Target, an anti-sigma factor antagonist from Rubrobacter xylanophilus: MEPERREAAGGPEEKNVSGYRELGRLDGLAAVELLPEGELDIESAEDFRRTFERLLGSGAAHFFVNLGGVVYMDSTGLGSLMQLYRRAREAGGSARFYDLRPEVREIFRLTHLDRIIEVDQTREAVLSAAGKRGLKKG

Starting nanobody: QVQLQESGGGLVQAGGSLRLSCAVSGISLNRLFMYWYRQAPGKQRELVAIILQFGFIYYADSAKGRFTISRDNTKNTVYLQMDNLKPEDTAVYYCNAILIYDSYWGQGTQVTVSS

In silico complex, binder last:
Amino acid sequence: MEPERREAAGGPEEKNVSGYRELGRLDGLAAVELLPEGELDIESAEDFRRTFERLLGSGAAHFFVNLGGVVYMDSTGLGSLMQLYRRAREAGGSARFYDLRPEVREIFRLTHLDRIIEVDQTREAVLSAAGKRGLKKG
Amino acid sequence: QVQLQESGGGLVQAGGSLRLSCAVSGISLNRLFMYWYRQAPGKQRELVAIILQFGFIYYADSAKGRFTISRDNTKNTVYLQMDNLKPEDTAVYYCNAILIYDSYWGQGTQVTVSS
Repeated sequence: MEPERREAAGGPEEKNVSGYRELGRLDGLAAVELLPEGELDIESAEDFRRTFERLLGSGAAHFFVNLGGVVYMDSTGLGSLMQLYRRAREAGGSARFYDLRPEVREIFRLTHLDRIIEVDQTREAVLSAAGKRGLKKG
Repeated sequence: QVQLQESGGGLVQAGGSLRLSCAVSGISLNRLFMYWYRQAPGKQRELVAIILQFGFIYYADSAKGRFTISRDNTKNTVYLQMDNLKPEDTAVYYCNAILIYDSYWGQGTQVTVSS
């Protein structure tokens, strides 16, 4: 039995929590990228919430949320993203969402959350802007 | 069948307060995005407030500081507490619920603020 891609991930486990990576620090606060995949629904939203609450508790405050792997979400999933937005701001940080698929972008539009959240950003643009604001590895 | 029923509107003097209720039937409130809108005579319907699951709340600038949206999941009801009312708050207030691609509206409740 040959190892799966999961076994090869004996490397950086941070891709999998519901996938996250450490990006460094911004304004003295830890910055992480979150990479949810598939459907963001009642079950996976609970895992997503558990993940970002743990990261908040360990000092993360800037959340870079890569939605490129999210193909669908229900209201619970979208609500969990907005909870992260609020919680990050309460911690003195931020939450940014990028690489939205068209179906997901439409959900933000239908719910009017595109008035609060920029929905047309790419990962490259978001990380470049953060670099200009002083995002530093380490 | 999902239904939204607003109540609590009426006539109030400027500076007064009203509490609007939106009772939801046919679906659990915790599956919905909930909104208050208002429409004054001759104007477009405008957003007043949003309440989502997990405590996210947004207010339009016209409502911020004076209005408070809340929800009671056990009564399946959303509220809009409106304080320090002004004549320009006179409008029909509508409750709106969104379940992703489905949108539901109440019939509206009239709020009239006299000077």

The nanobody initially covers target helices carrying Ser75, Leu78, Met82, Ile107 and Thr111, along with loop residues Asp74 and His112. Numbering is sequential along each chain, with no antibody scheme. All structures and binding effects here are computed, not measured.

## Trial 1

What follows from mutating tyrosine 58 to isoleucine and tyrosine 101 to leucine, whose rings touch target Ile116 and Leu110 respectively?

The variant is predicted to bind far worse and has no reliable placement. Smaller aliphatic side chains may cover these hydrophobic spots less well.

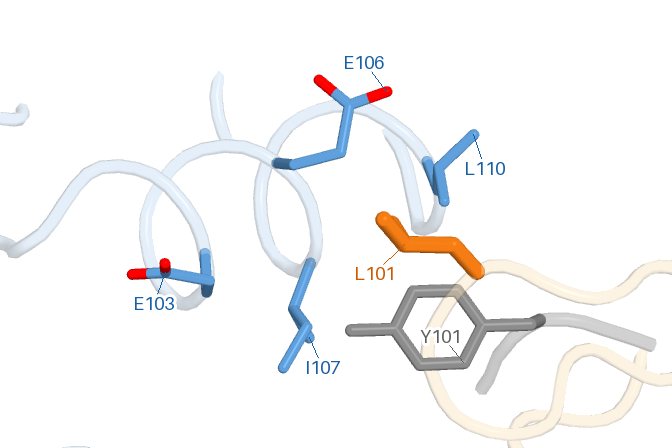
Tyrosine 101 to leucine near target Ile107 and Leu110, with the old side chain gray, the new one orange and the target blue. Dashes in these pictures mark polar contacts in a single prediction; the discussion ignores those that don't recur across predictions.

## Trial 2

CDR1's Tyr35 meets target Thr111 and His112, Gly55 grazes Arg86, and Ile100 touches Asp74, Ser75 and Ile107. What about tyrosine 35 to phenylalanine, glycine 55 to leucine and isoleucine 100 to leucine?

The modelled interaction gets weaker. The pose is too uncertain to show which mutation matters.

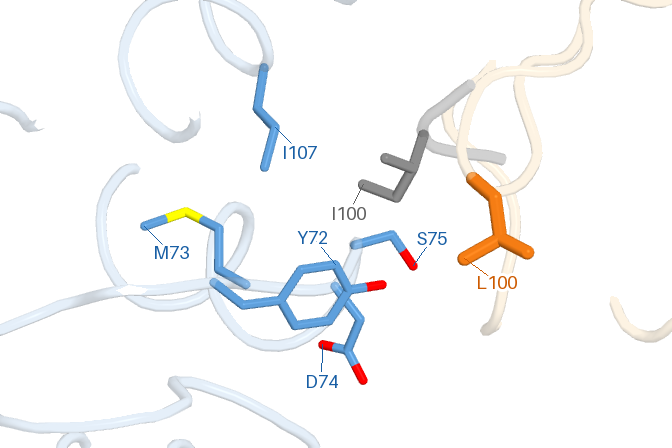
Isoleucine 100 to leucine, overlaid on the earlier pose, near target Asp74, Ser75 and Ile107.

## Trial 3

Leu32 brushes target Ser75, and Ile98 rests on Thr111. How do leucine 32 to glutamine and isoleucine 98 to arginine fare?

The predicted effect is strongly negative, with no dependable pose. Burying polar groups in place of hydrocarbon may be costly.

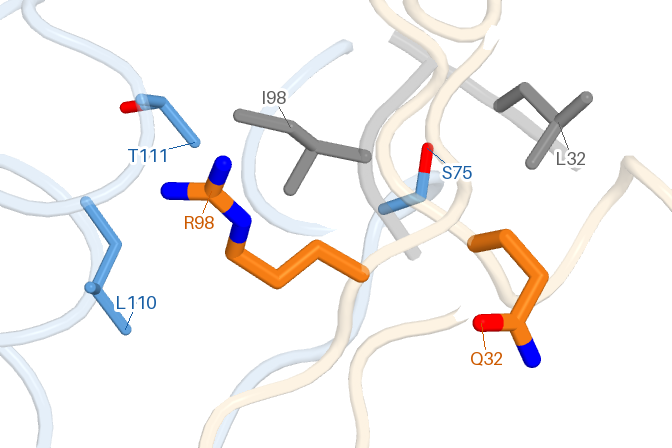
Isoleucine 98 to arginine and leucine 32 to glutamine, with target Ser75, Leu110 and Thr111.

## Trial 4

Tyr35 hydrogen-bonds to target Thr111's backbone, while CDR2's Phe54 spans Arg49, Thr76, Gly79, Ser80 and Gln83. What do tyrosine 35 to asparagine and phenylalanine 54 to histidine do?

This variant is far inferior by the score, and its placement is unresolved. Both replacements are smaller and more polar, plausibly sacrificing packing.

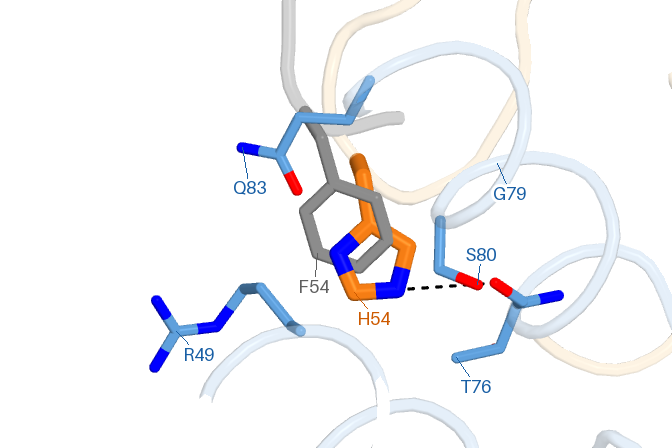
Phenylalanine 54 to histidine beside target Thr76, Gly79 and Gln83.

## Trial 5

Phe33 contacts target Ser75, Leu78 and Thr111; Phe56 contacts Met82, Tyr85 and Ile116. What happens with phenylalanine 33 to tyrosine and phenylalanine 56 to tryptophan?

Predicted binding is worse, without a trustworthy pose. Either enlarged side chain might crowd the target.

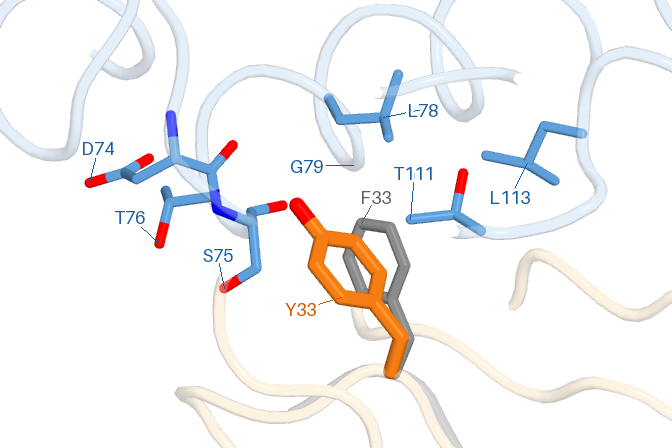
Phenylalanine 33 to tyrosine, overlaid on the earlier pose, near target Ser75, Leu78 and Thr111.

## Trial 6

Tyr35 bonds to target Thr111 and His112, and Phe54 lies over Gly79. What comes of tyrosine 35 to phenylalanine with phenylalanine 54 to tyrosine?

The modelled interaction weakens. One ring loses a hydroxyl and another gains one, but the uncertain docking cannot separate their effects.

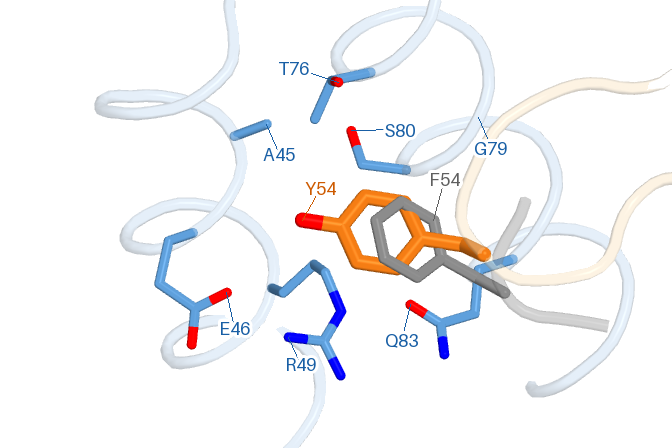
Phenylalanine 54 to tyrosine near target Arg49, Gly79 and Gln83.

## Trial 7

Phe54, Tyr58 and Ile100 touch target Gly79, Ile116 and Ile107 respectively. How do phenylalanine 54 to glutamine, tyrosine 58 to valine and isoleucine 100 to leucine perform?

They bring a large predicted loss and no settled pose. Removing two aromatic rings probably strips away useful surface.

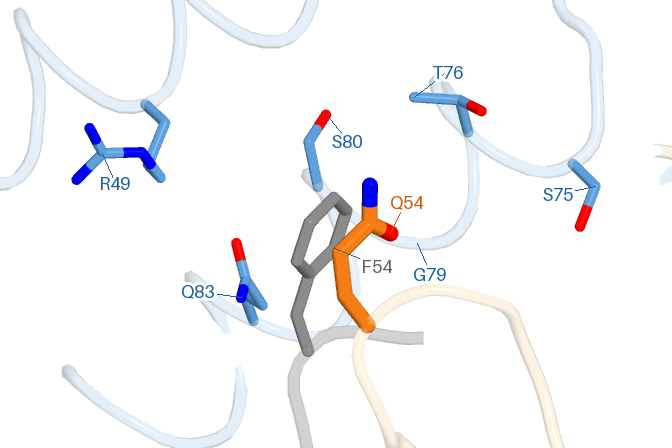
Phenylalanine 54 to glutamine beside target Thr76, Gly79 and Gln83.

## Trial 8

Asn30 has no lasting target contact, whereas Phe33 reaches target Leu78. What is the effect of asparagine 30 to aspartate and phenylalanine 33 to proline?

The design is predicted to bind much worse, and its position is doubtful. Proline removes both an aromatic group and a backbone NH, perhaps distorting CDR1.

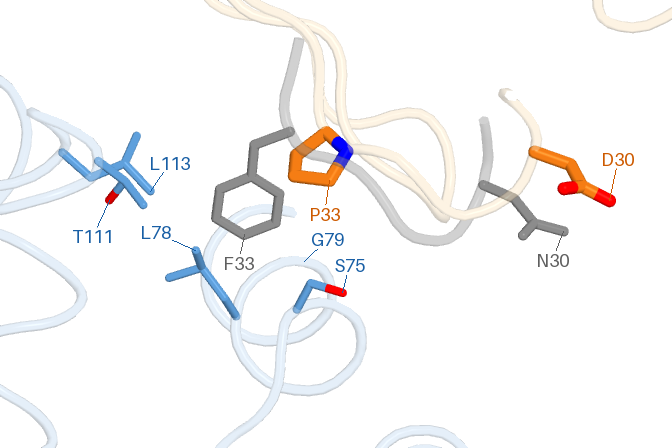
Phenylalanine 33 to proline and asparagine 30 to aspartate, with target Ser75, Leu78 and Thr111.

## Trial 9

Phe54 covers target Gly79, and Tyr101 touches Leu110. What about phenylalanine 54 to methionine and tyrosine 101 to asparagine?

The predicted effect is heavily negative. No reliable contacts emerge, though flexible methionine may substitute poorly for a flat ring over glycine.

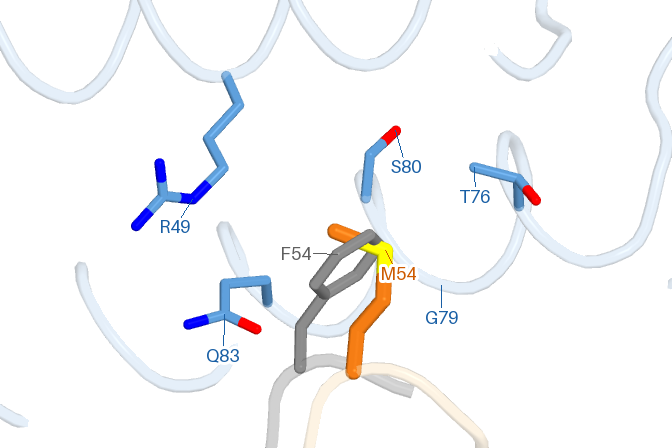
Phenylalanine 54 to methionine near target Thr76, Gly79 and Gln83.

## Trial 10

Phe33 rests against target Leu78, and Tyr101 against Leu110. How do phenylalanine 33 to arginine and tyrosine 101 to phenylalanine fare?

The variant is greatly inferior by the score and lacks a credible pose. A charge beside Leu78 is a plausible cause, though untested alone.

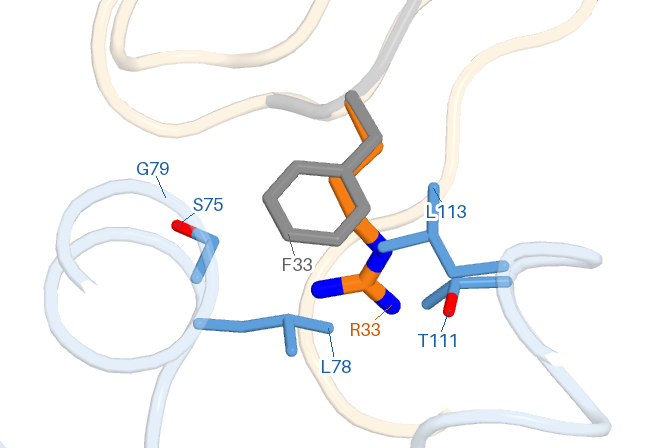
Phenylalanine 33 to arginine, overlaid on the earlier pose, near target Leu78 and Thr111.

## Trial 11

Phe33 and Ile100 both touch target Ser75. What results from phenylalanine 33 to proline with isoleucine 100 to threonine?

The modelled interaction gets much weaker, with unclear placement. Every variant replacing Phe33 has lost ground, suggesting a close fit there, although each carries another mutation.

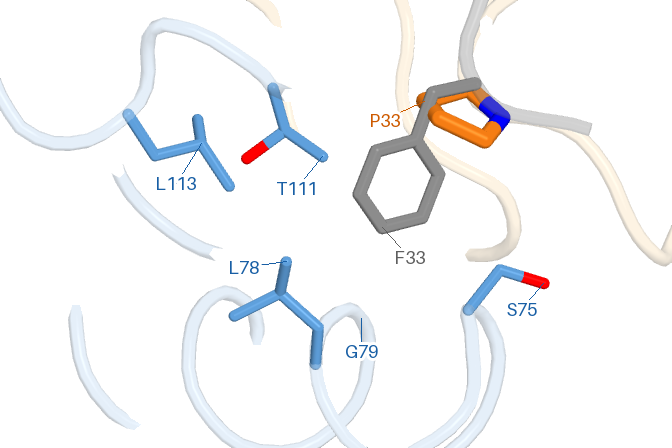
Phenylalanine 33 to proline, overlaid on the earlier pose, near target Ser75, Leu78 and Thr111.

## Trial 12

Tyr35 contacts target Thr111 and His112, and Tyr101 contacts Leu110. What do tyrosine 35 to arginine and tyrosine 101 to phenylalanine do?

The design is predicted to bind far better and becomes the parent sequence. The pose shifts: Arg35 hydrogen-bonds to target Leu110's backbone, and Phe101 meets Glu103. Binder Asn30 gains hydrogen bonds to target Thr76 and Arg31 reaches Ile42, while some contacts with Ser75 and Met82 disappear. The gain may reflect this whole rearrangement; neither mutation is isolated.

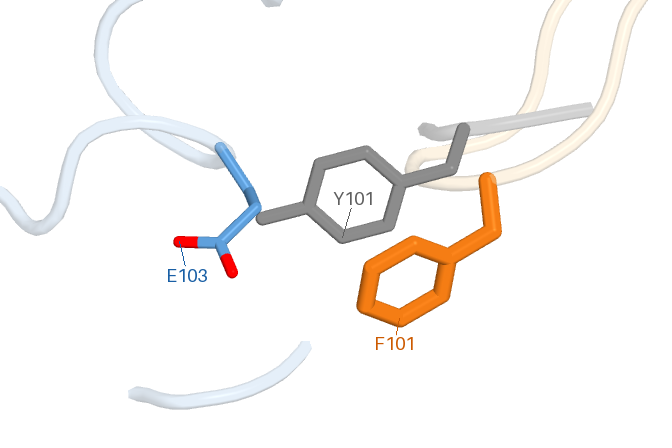
Tyrosine 101 to phenylalanine beside target Glu103, with the old binder overlaid on the new pose.

## Trial 13

Tyr58 now touches target His112, and Ile100 touches Tyr72, Glu103, Val104 and Ile107. What follows from tyrosine 58 to phenylalanine and isoleucine 100 to arginine?

The predicted effect is positive, and both mutations carry forward. Phe58 keeps its contact. Arg100 forms a salt bridge with target Glu39, lies against Tyr72 and makes a backbone hydrogen bond with it. Charge pairing at this acidic edge probably helps.

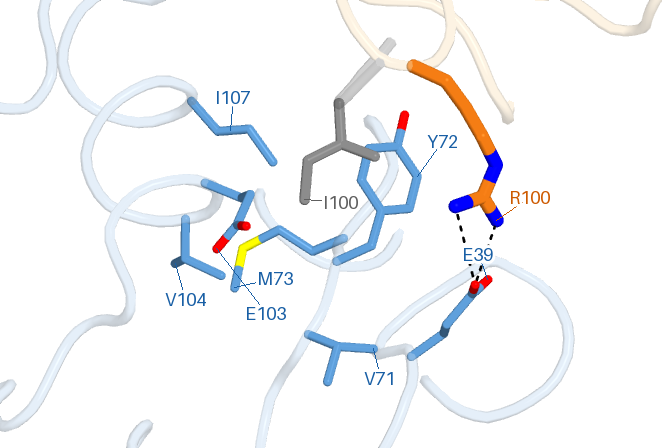
Isoleucine 100 to arginine near target Glu39, Tyr72 and Glu103.

## Trial 14

Arg31 touches target Ile42 and forms salt bridges with Glu43 and Asp74. Leu32 has a backbone bond to Ser75, and Phe56 contacts Met82, Leu113 and Ile116. What about arginine 31 to methionine, leucine 32 to asparagine and phenylalanine 56 to tyrosine?

The variant is inferior by the score. Asn32 and Tyr56 preserve their contacts, but Met31 only skims target Tyr72, Asp74 and Ser75. The lost salt bridges are the likeliest cause.

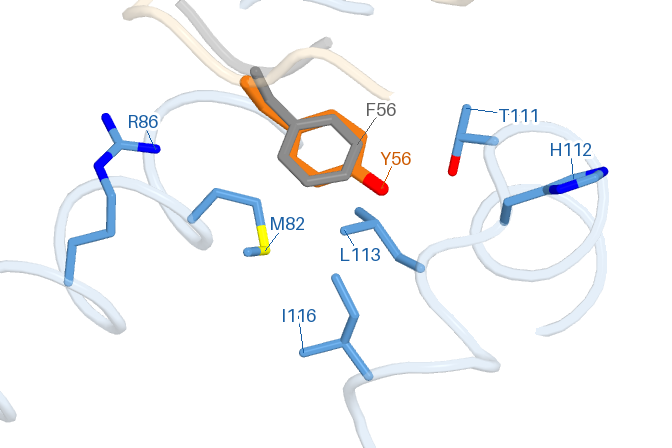
Phenylalanine 56 to tyrosine near target Met82, Leu113 and Ile116.

## Trial 15

Arg31 pairs with target Glu43 and Asp74, while Leu99 grazes Tyr72. How do arginine 31 to phenylalanine and leucine 99 to threonine perform?

Predicted binding is far worse. Phe31 lies against target Asp74 with no way to hydrogen-bond, probably a poor match. Thr99 still grazes Tyr72, but binder Phe101 loses Tyr72, Glu103 and Glu106, so CDR3 may also be disturbed.

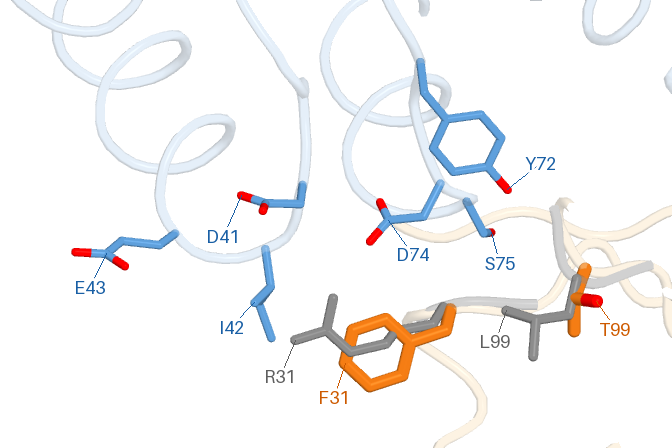
Arginine 31 to phenylalanine and leucine 99 to threonine, with target Glu43, Tyr72 and Asp74.

## Trial 16

From those same contacts, what do arginine 31 to histidine and leucine 99 to tyrosine do?

The modelled interaction is essentially unchanged, so the parent sequence stays. His31 touches target Ile42 and hydrogen-bonds to Asp74, while Tyr99 only brushes Tyr72. A hydrogen-bond donor at 31 may therefore suffice without salt bridges.

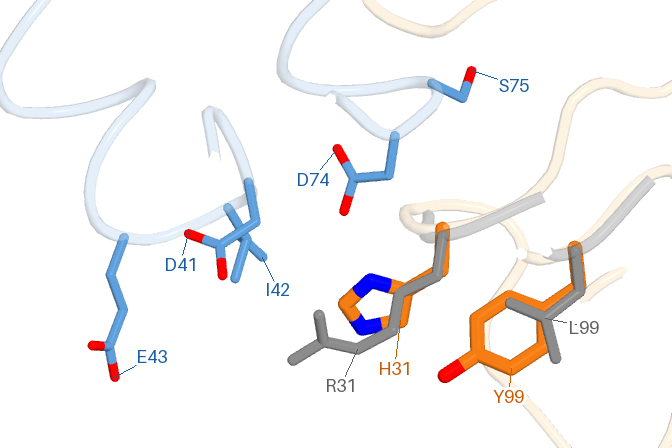
Arginine 31 to histidine and leucine 99 to tyrosine, with target Ile42, Glu43 and Asp74.

## Trial 17

Arg35 now only skims target Leu110, Gly55 has no stable contact, and Phe58 touches His112. What comes of arginine 35 to tyrosine, glycine 55 to aspartate and phenylalanine 58 to tyrosine?

The design is superior by the score, and all three mutations are kept. The restored Tyr35 rests on target Leu110 and bonds to its backbone. Tyr58 adds a hydrogen bond to Arg115, Asp55 lightly touches Arg86, and Phe101 gains Leu110. Fuller packing and the new bonds may each contribute.

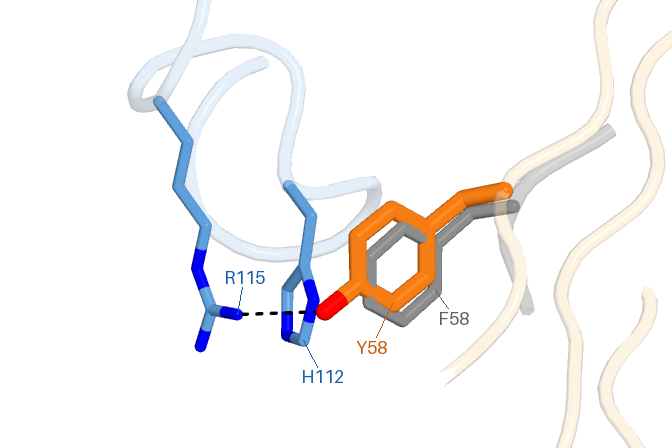
Phenylalanine 58 to tyrosine beside target His112 and Arg115.

## Trial 18

Tyr35 contacts target Leu110, and Leu52 contacts Leu78 and Thr111. What happens with tyrosine 35 to phenylalanine and leucine 52 to valine?

The modelled interaction gets stronger, and both mutations are retained. Phe35 stays on Leu110 without the hydrogen bond, and Val52 adds target Ser75. Binder Phe56 reaches Gly79 and Tyr58 settles against Arg115, though Phe54 leaves Ser80. Smaller valine may let CDR2 sit closer. Phe35 also appeared in two inferior variants, so its effect may depend on the pose or accompanying mutations.

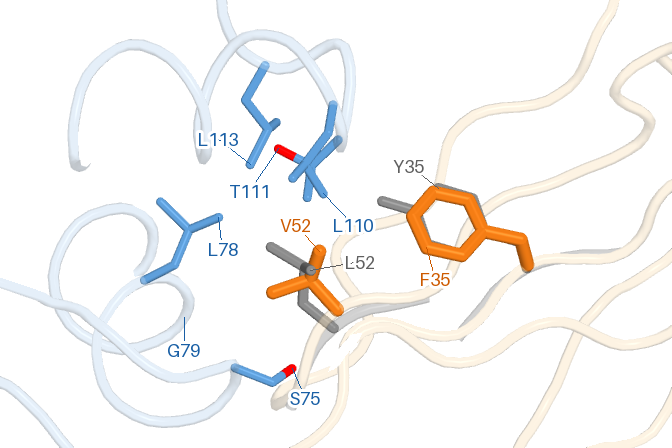
Leucine 52 to valine and tyrosine 35 to phenylalanine, with target Ser75, Leu78, Leu110 and Thr111.

## What the predictions favor

The best design comes from trial 18: QVQLQESGGGLVQAGGSLRLSCAVSGISLNRLFMFWYRQAPGKQRELVAIIVQFDFIYYADSAKGRFTISRDNTKNTVYLQMDNLKPEDTAVYYCNAILRFDSYWGQGTQVTVSS

It differs from the start by Phe35, Val52, Asp55, Arg100 and Phe101, and is predicted to bind far better, with a confidently modelled interface.

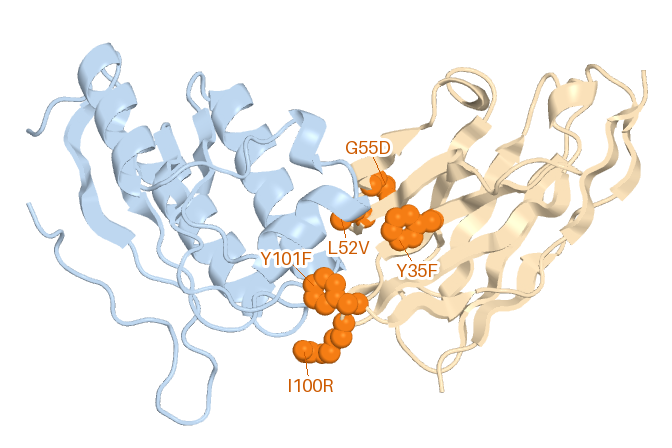
The final complex, with the target pale blue, the binder pale orange and changed side chains as orange spheres.

The predictions favor a hydrophobic center on the binder. Phe33 and compact Val52 cover target Leu78 and Thr111, while Phe35, Ile98 and Phe101 gather around Leu110. Phe54 and Phe56 lie along the helix bearing Gly79 and Gln83.

At the edges, they favor polar partners: arginine at binder position 100 for target Glu39, arginine or possibly histidine at 31 for Asp74, and tyrosine at 58 for Arg115. Binder residues 30, 32 and 53 add backbone hydrogen bonds around target Ser75 and Thr76.

Because mutations always come in groups, single-position lessons remain inferences. The predictions argue against replacing Phe33 or Phe54, putting small aliphatic residues at 58, dropping the ring at 101, adding charge at 98, or facing the target's acidic patch with a nonpolar residue at 31.